The target is a bacterial ribosomal-protein-alanine N-acetyltransferase.

Target sequence: MNIQIETERLILKNYNEEDLQNICSLKSEPLVWKFSTKVATAKIEDAEIALSRILKNYSENKCDFQGLFLKSTGEYIGEAGILSFNKDNNRVVLGYNLLPKYWGNNYTTEITKALIKYLFEIEKVERIEALVGSGNEASKRVLEKSGFIQEGLLRSFAYINNKFVNVYYYGIIKDDYFDLGINYSVS

Starting minibinder sequence: GEVMTMGELGEKLRENRNKSLEDMVQIVKDKFEDRKEAYGDDDDDDDDVYYEFFLEEAKELKEEAEQ

Structure prediction before any mutation:
Amino acid sequence: MNIQIETERLILKNYNEEDLQNICSLKSEPLVWKFSTKVATAKIEDAEIALSRILKNYSENKCDFQGLFLKSTGEYIGEAGILSFNKDNNRVVLGYNLLPKYWGNNYTTEITKALIKYLFEIEKVERIEALVGSGNEASKRVLEKSGFIQEGLLRSFAYINNKFVNVYYYGIIKDDYFDLGINYSVS
Amino acid sequence: GEVMTMGELGEKLRENRNKSLEDMVQIVKDKFEDRKEAYGDDDDDDDDVYYEFFLEEAKELKEEAEQ
């Protein structure tokens, strides 16, 4: 997908070749990857591989992460995006990773809500999903504040930090988003 | 004053892993008190979740150092 999403404070847009160091800096942050199957890496070669994959996916009209930037300064703060799009079942998976420098500013919730809006209103998807490693309470909070519902615990689902851990499955569906349970014309 | 970022807090904990757990926990407490003083109580900033995150980080760094 090749879309630009703009919020009050943020711009989400495709990476390009100039983003190699941005991706490297994000990959090198151990706190970002604490609850991930991925491991922090300072190797520029790992950032080159990731950027090459991302740019190839863009050229093939496939989804991947996009760069997230502050509107006010142009600073890179992380990434977010649609990680998979199952067209037959009209279902997508979301993801995000922010540099710790920018945590505590509600930026992740801001971009997550904007992605949800885009996906339900423009792409007209049926369902949006996200997976959260056990212990990642910050990510759970983001998803719950964005209207996701915890739907299950997948036992021993992922291998993280030399052990098998549980993963929470979160979902939000079209009816949740459009049916807020409020009829403003009736009281 | 300027409040350190969550990234800087993480670096500070790693730099201070030779100190007692109580000293490391105090670094976390001081950081979040500084945030409260600078920004006030704001339920939307999720400071409760990040406070617990960094308390746990301090404990894990201490366990690694003692093994």

All structures and binding outcomes here are computed predictions, and none has been measured.

The first variant changes the binder's Tyr50 to Pro and Phe53 to Trp, and the prediction is a large setback. In the starting design, both rings project from helix 3 onto the target's Trp103, with Tyr50 also touching the target's Gly104 and Ala138, and Phe53 its Leu31, Lys34 and Phe35. The variant cannot be placed reliably. Proline probably disturbs the helix, though the bulkier tryptophan may also fit poorly.

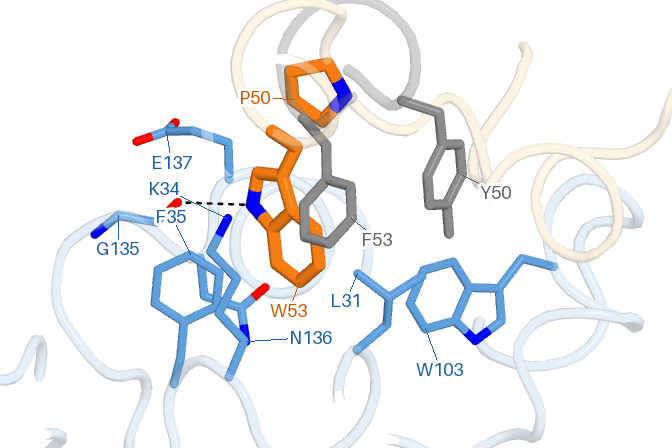
Tyr50 to Pro and Phe53 to Trp, with old side chains gray, new ones orange and target residues, including Leu31, Phe35 and Trp103, blue. Only one of the repeated predictions is pictured each time, with dashes for its possible hydrogen bonds; the text counts only contacts that most of the models share.

Asp45 to Ser, Val49 to Leu and Phe53 to Met together give what is predicted to be a much worse binder than the start. Leu49 trades the target's Ala138 for Arg141, while Met53 keeps the target's Phe35 and Trp103 but leaves Leu31 and Lys34. Position 45 contributes little either way. The binder's Asp48 also loses its salt bridge to the target's Arg141, and Tyr50 slips off the target's Gly104, suggesting that helix 3 sits less well.

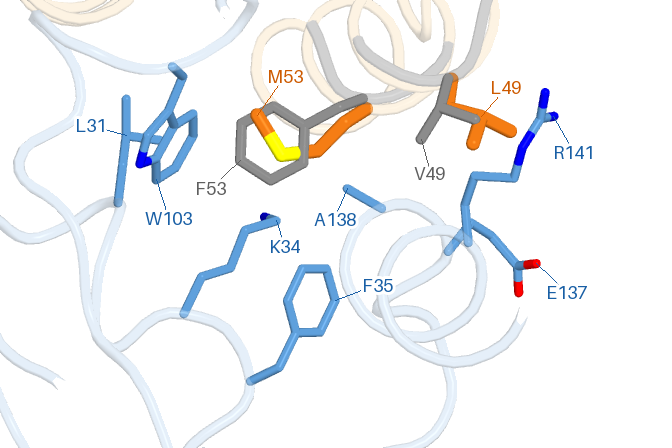
Phe53 to Met and Val49 to Leu beside the target's Phe35, Trp103, Glu137 and Arg141.

The mutant with Thr5 to Asn and Asp44 to Asn is expected to bind more tightly than the start, and becomes the best design so far. Asn5 rests against the target's Lys101 as threonine did, while Asn44 gives up a backbone hydrogen bond to the target's Lys145. These contacts do not explain the gain, and neither mutation can be credited alone.

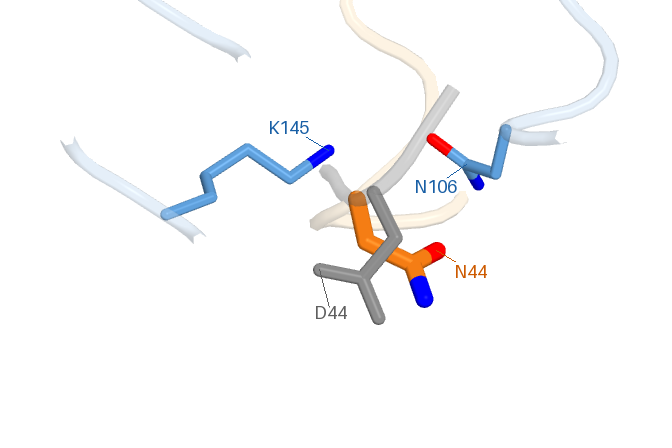
Asp44 to Asn near the target's Asn106 and Lys145.

With Asp48 to Leu and Glu56 to Ala, the modelled hold on the target is looser than that of the best design so far. Asp48 pairs with the target's Arg141, whereas leucine has no charge to offer and finds no lasting contact. The binder's Asp46 and Phe54 also lose packing against the target's Lys145 and Trp103, respectively. Since Glu56 only grazes the target's Lys34, the missing salt bridge is the likelier cause.

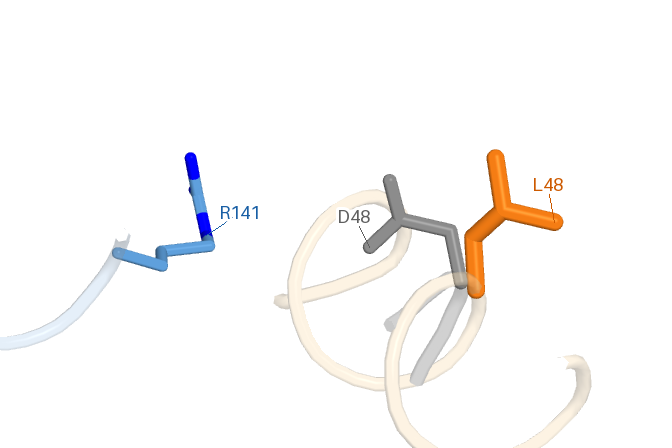
Asp48 to Leu opposite the target's Arg141.

Given Asp23 to Glu, Asn44 to Asp, Asp45 to Leu and Glu57 to Val, the binder is predicted to outbind the best design so far, and all four are carried forward. Asp44 recovers the backbone hydrogen bond to the target's Lys145, Leu45 settles against the target's Asn105, and Asp46 gains packing on the target's Arg141. Val57 stays on the target's Leu31 but forfeits the salt bridge to Lys34, while position 23 remains off the interface. A better seated loop plausibly outweighs that lost charge pair.

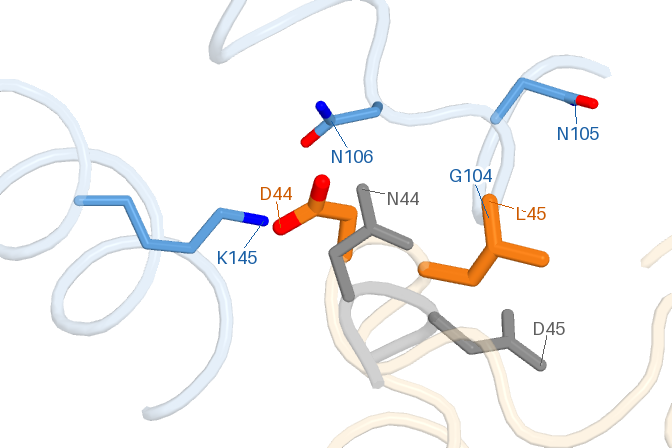
Asp45 to Leu and Asn44 to Asp beside the target's Asn105 and Lys145.

For Leu45 to Ser, Asp46 to Tyr, Tyr50 to Val and Glu56 to Gln, the computed result is a severe setback. No dependable binding position emerges, so we can only look at what is removed. Tyrosine cannot replace the salt bridges from Asp46 to the target's Arg141 and Lys145, valine lacks the reach of Tyr50 toward the target's Trp103, and serine offers its Asn105 less surface than leucine. Any of these could matter.

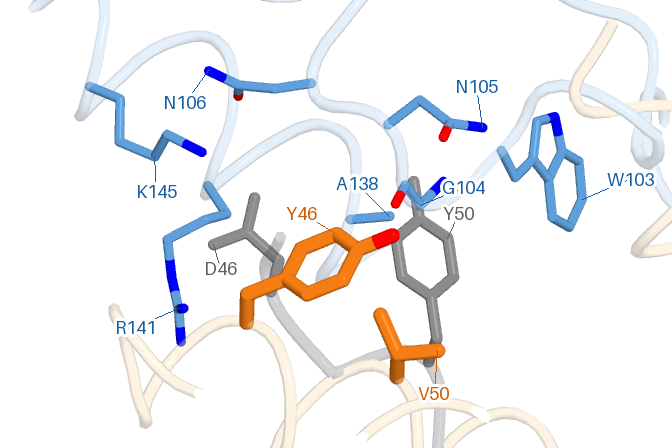
Asp46 to Tyr and Tyr50 to Val, laid onto the earlier design's pose, with the target's Trp103, Arg141 and Lys145.

Combining Arg35 to Lys, Asp44 to Leu, Phe53 to Tyr and Phe54 to Gln is predicted to make a far worse binder. In the best design so far, Arg35 hydrogen bonds to the backbone of the target's Gly104, and both phenylalanines cover the target's Leu31 and Trp103. The variant has no trustworthy placement. Putting polar groups on that hydrophobic patch is probably costly, although the other mutations may contribute.

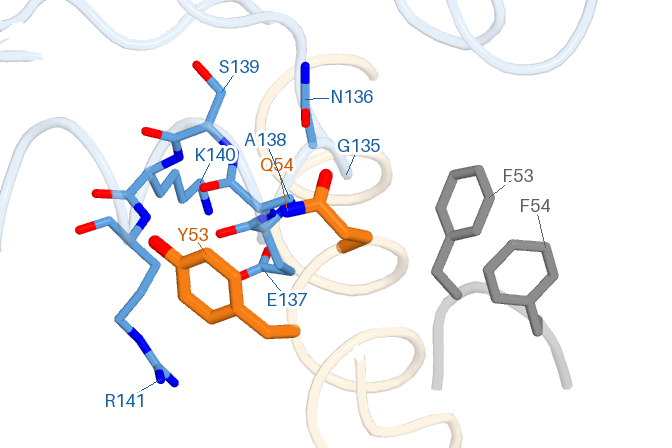
Phe53 to Tyr and Phe54 to Gln, laid onto the earlier design's pose, with the target's Gly135 through Arg141.

The mutant carrying Met6 to Phe, Gly10 to Met, Asp46 to Ser and Val49 to Asn is expected to bind much less tightly than the best design so far. Phe6 and Asn49 keep the old neighbours, and Met10 reaches the target's Leu31. Ser46, however, loses the salt bridges to the target's Arg141 and Lys145. The binder's Gly7, Asp48 and Tyr50 also let go of the target's Pro100, Arg141 and Gly104, respectively. The added packing apparently cannot repay such widespread losses.

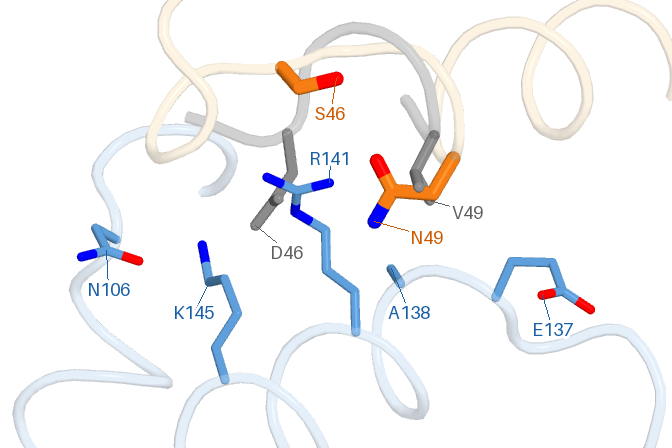
Val49 to Asn and Asp46 to Ser near the target's Glu137, Ala138, Arg141 and Lys145.

With Arg14 to Tyr and Phe53 to Met, the predicted grip is about as firm as that of the best design so far, which stays unchanged. Position 14 makes no lasting contact. Met53 again keeps only the target's Phe35 and Trp103, but the binder's Val57 now leans on the target's Lys34, perhaps compensating. Methionine therefore seems tolerable here, which points suspicion at its companions in the earlier variant.

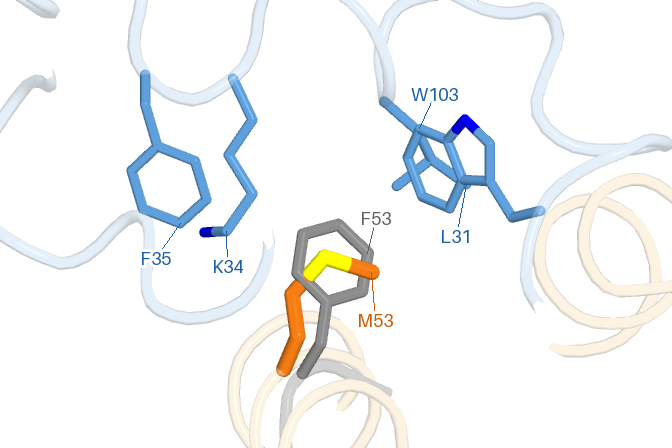
Phe53 to Met among the target's Leu31, Lys34, Phe35 and Trp103.

Once Phe53 to Trp and Phe54 to Val are included, the binder is predicted to fall far short of the best design so far. The original rings share the target's Leu31 and Trp103, and without them no convincing complex forms in the model. Both replacements are hydrophobic, so shape probably matters too: tryptophan may crowd the patch, while valine is short and less comfortable in a helix.

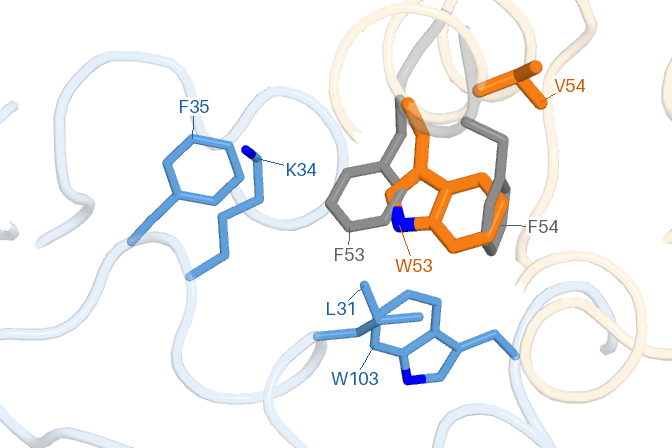
Phe53 to Trp and Phe54 to Val, laid onto the earlier design's pose, with the target's Leu31, Phe35 and Trp103.

Lys19 to Met, Phe53 to Met and Glu66 to Asp add up to a large predicted setback. The variant's position on the target is uncertain, and the old contacts do not explain why, since neither Lys19 nor Glu66 engages the target and Met53 was tolerated alongside Tyr14. An effect on the binder's own fold is possible.

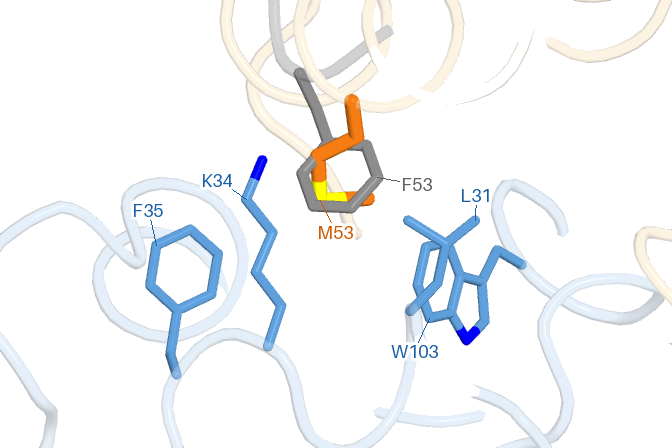
Phe53 to Met facing the target's Leu31, Lys34, Phe35 and Trp103.

Lys19 to Met, Met24 to Leu and Tyr51 to Glu yield a much poorer binder in the prediction. None of the original residues holds a steady contact with the target, yet the variant cannot be placed with confidence. Glu51 might unsettle the support for helix 3. Lys19 to Met also recurs from the previous variant, making it a suspect, though an unproven one.

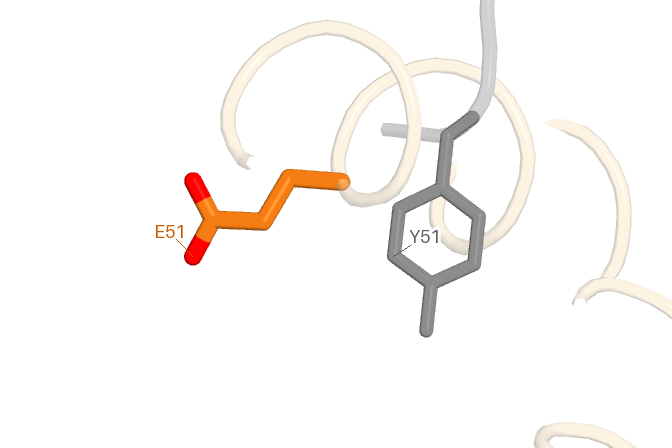
Tyr51 to Glu, laid onto the earlier design's pose, with no target residue close enough to draw.

The mutant with Glu2 to Lys, Glu11 to Asp and Lys31 to Ser is expected to bind more avidly than the best design so far, and takes its place. None of these positions touches the target consistently, before or after, so the contacts leave the gain unexplained. It may come indirectly, through the binder's conformation or charge distribution.

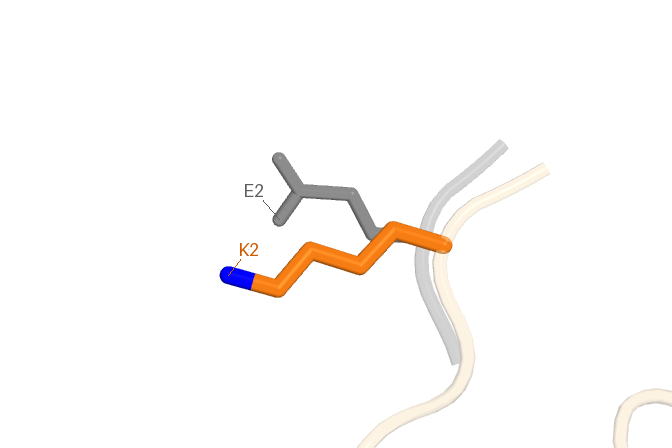
Glu2 to Lys, with no target residue close enough to draw.

After Asp34 to Glu, Tyr39 to Arg, Leu45 to Asp and Val49 to Leu, the modelled hold is far looser than that of the best design so far. Asp45 abandons the target's Asn105, Arg39 only brushes its Gly104, and Leu49 again exchanges the target's Ala138 for Arg141. Hydrogen bonds from the binder's Gly7, Arg35 and Asp44 vanish too. Both Leu49 variants fare badly, so leucine may be too large here, but both also change position 45.

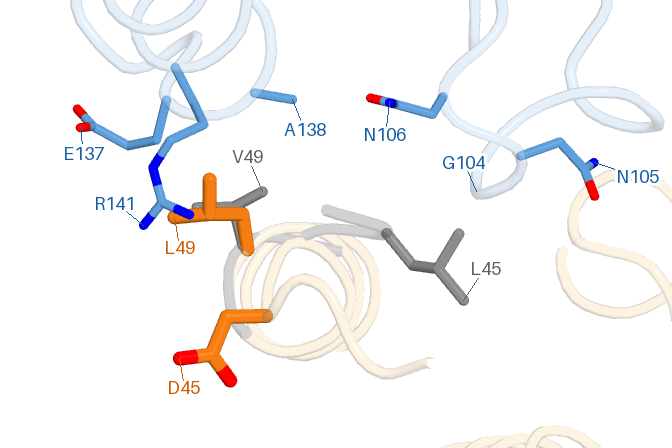
Val49 to Leu and Leu45 to Asp beside the target's Asn105, Glu137, Ala138 and Arg141.

With Gly10 to Ser and Phe54 to Ile in place, the binder is predicted to underperform the best design so far by a wide margin. Ser10 skims the target's Leu31 just as glycine does, but Ile54 loses the ring's contacts with the target's Leu31 and Trp103. The binder's Val57 also comes off Leu31, and its Gly7 loses the backbone hydrogen bond to the target's Pro100. The missing ring is the likelier cause, though serine could shift helix 1.

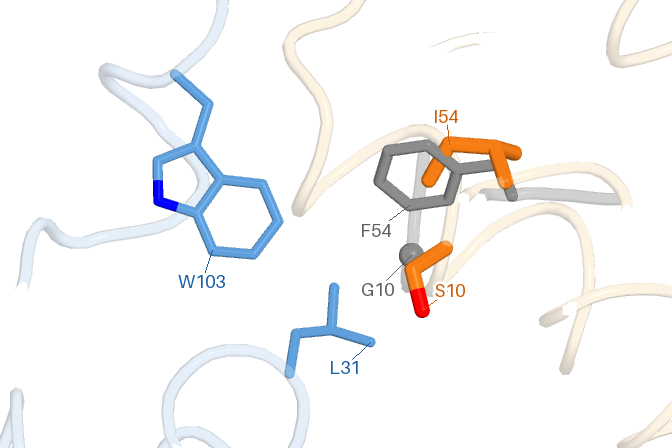
Phe54 to Ile and Gly10 to Ser next to the target's Leu31 and Trp103.

Arg14 to Val and Asp44 to Gln amount to a roughly neutral change in predicted binding, and are not kept. Val14 gives up only a glancing contact with the target's Leu31. Gln44 preserves the hydrogen bond to the target's Lys145, presumably because that bond uses the backbone and needs no acidic side chain.

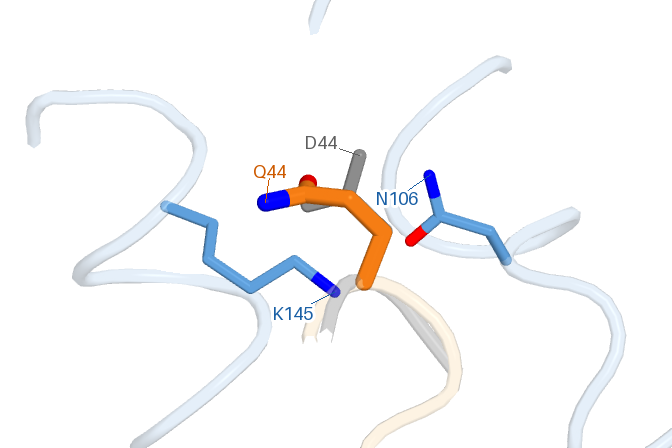
Asp44 to Gln near the target's Asn106 and Lys145.

The best design overall carries Glu2 to Lys, Thr5 to Asn, Glu11 to Asp, Asp23 to Glu, Lys31 to Ser, Asp45 to Leu and Glu57 to Val. It is predicted to bind far better than the start, with a confidently modelled interface.

Final sequence: GKVMNMGELGDKLRENRNKSLEEMVQIVKDSFEDRKEAYGDDDDLDDDVYYEFFLEVAKELKEEAEQ

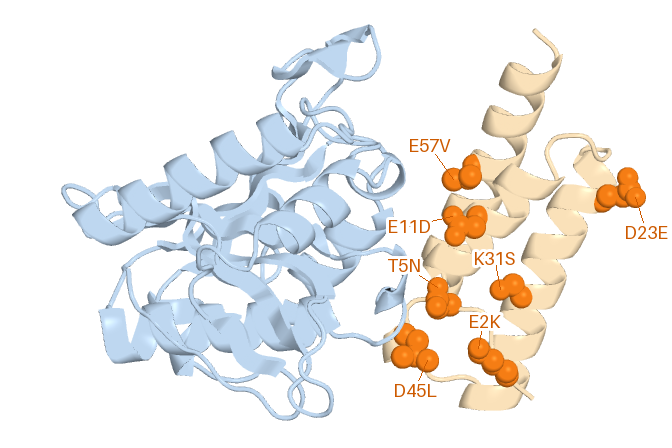
The whole final complex, with the target pale blue, the binder pale orange and side chains that differ from the start as orange spheres.

The predictions favor a binder whose helix 3 presents Tyr50, Phe53 and Phe54 to the target's hydrophobic surface around Leu31, Phe35 and Trp103, flanked by compact valines at binder positions 49 and 57. Methionine can serve at 53 in at least one setting. Nearby, the target's Arg141 and Lys145 call for acidic partners, supplied by Asp46 and Asp48, while the binder's Leu45 covers the target's Asn105. Asn5 and Met6 add packing from the binder's amino-terminal end, and its Gly7, Arg35 and Asp44 make hydrogen bonds involving backbone atoms, with some freedom of side chain at 44.

The predictions disfavor removing the acids at 46 and 48, replacing the rings at 50 and 54, putting tryptophan or tyrosine at 53, and using leucine or asparagine at 49. Each of these warnings rests on combined mutations, so it remains an inference. Positions away from the target deserve care as well, since changes confined to them move predicted binding in both directions.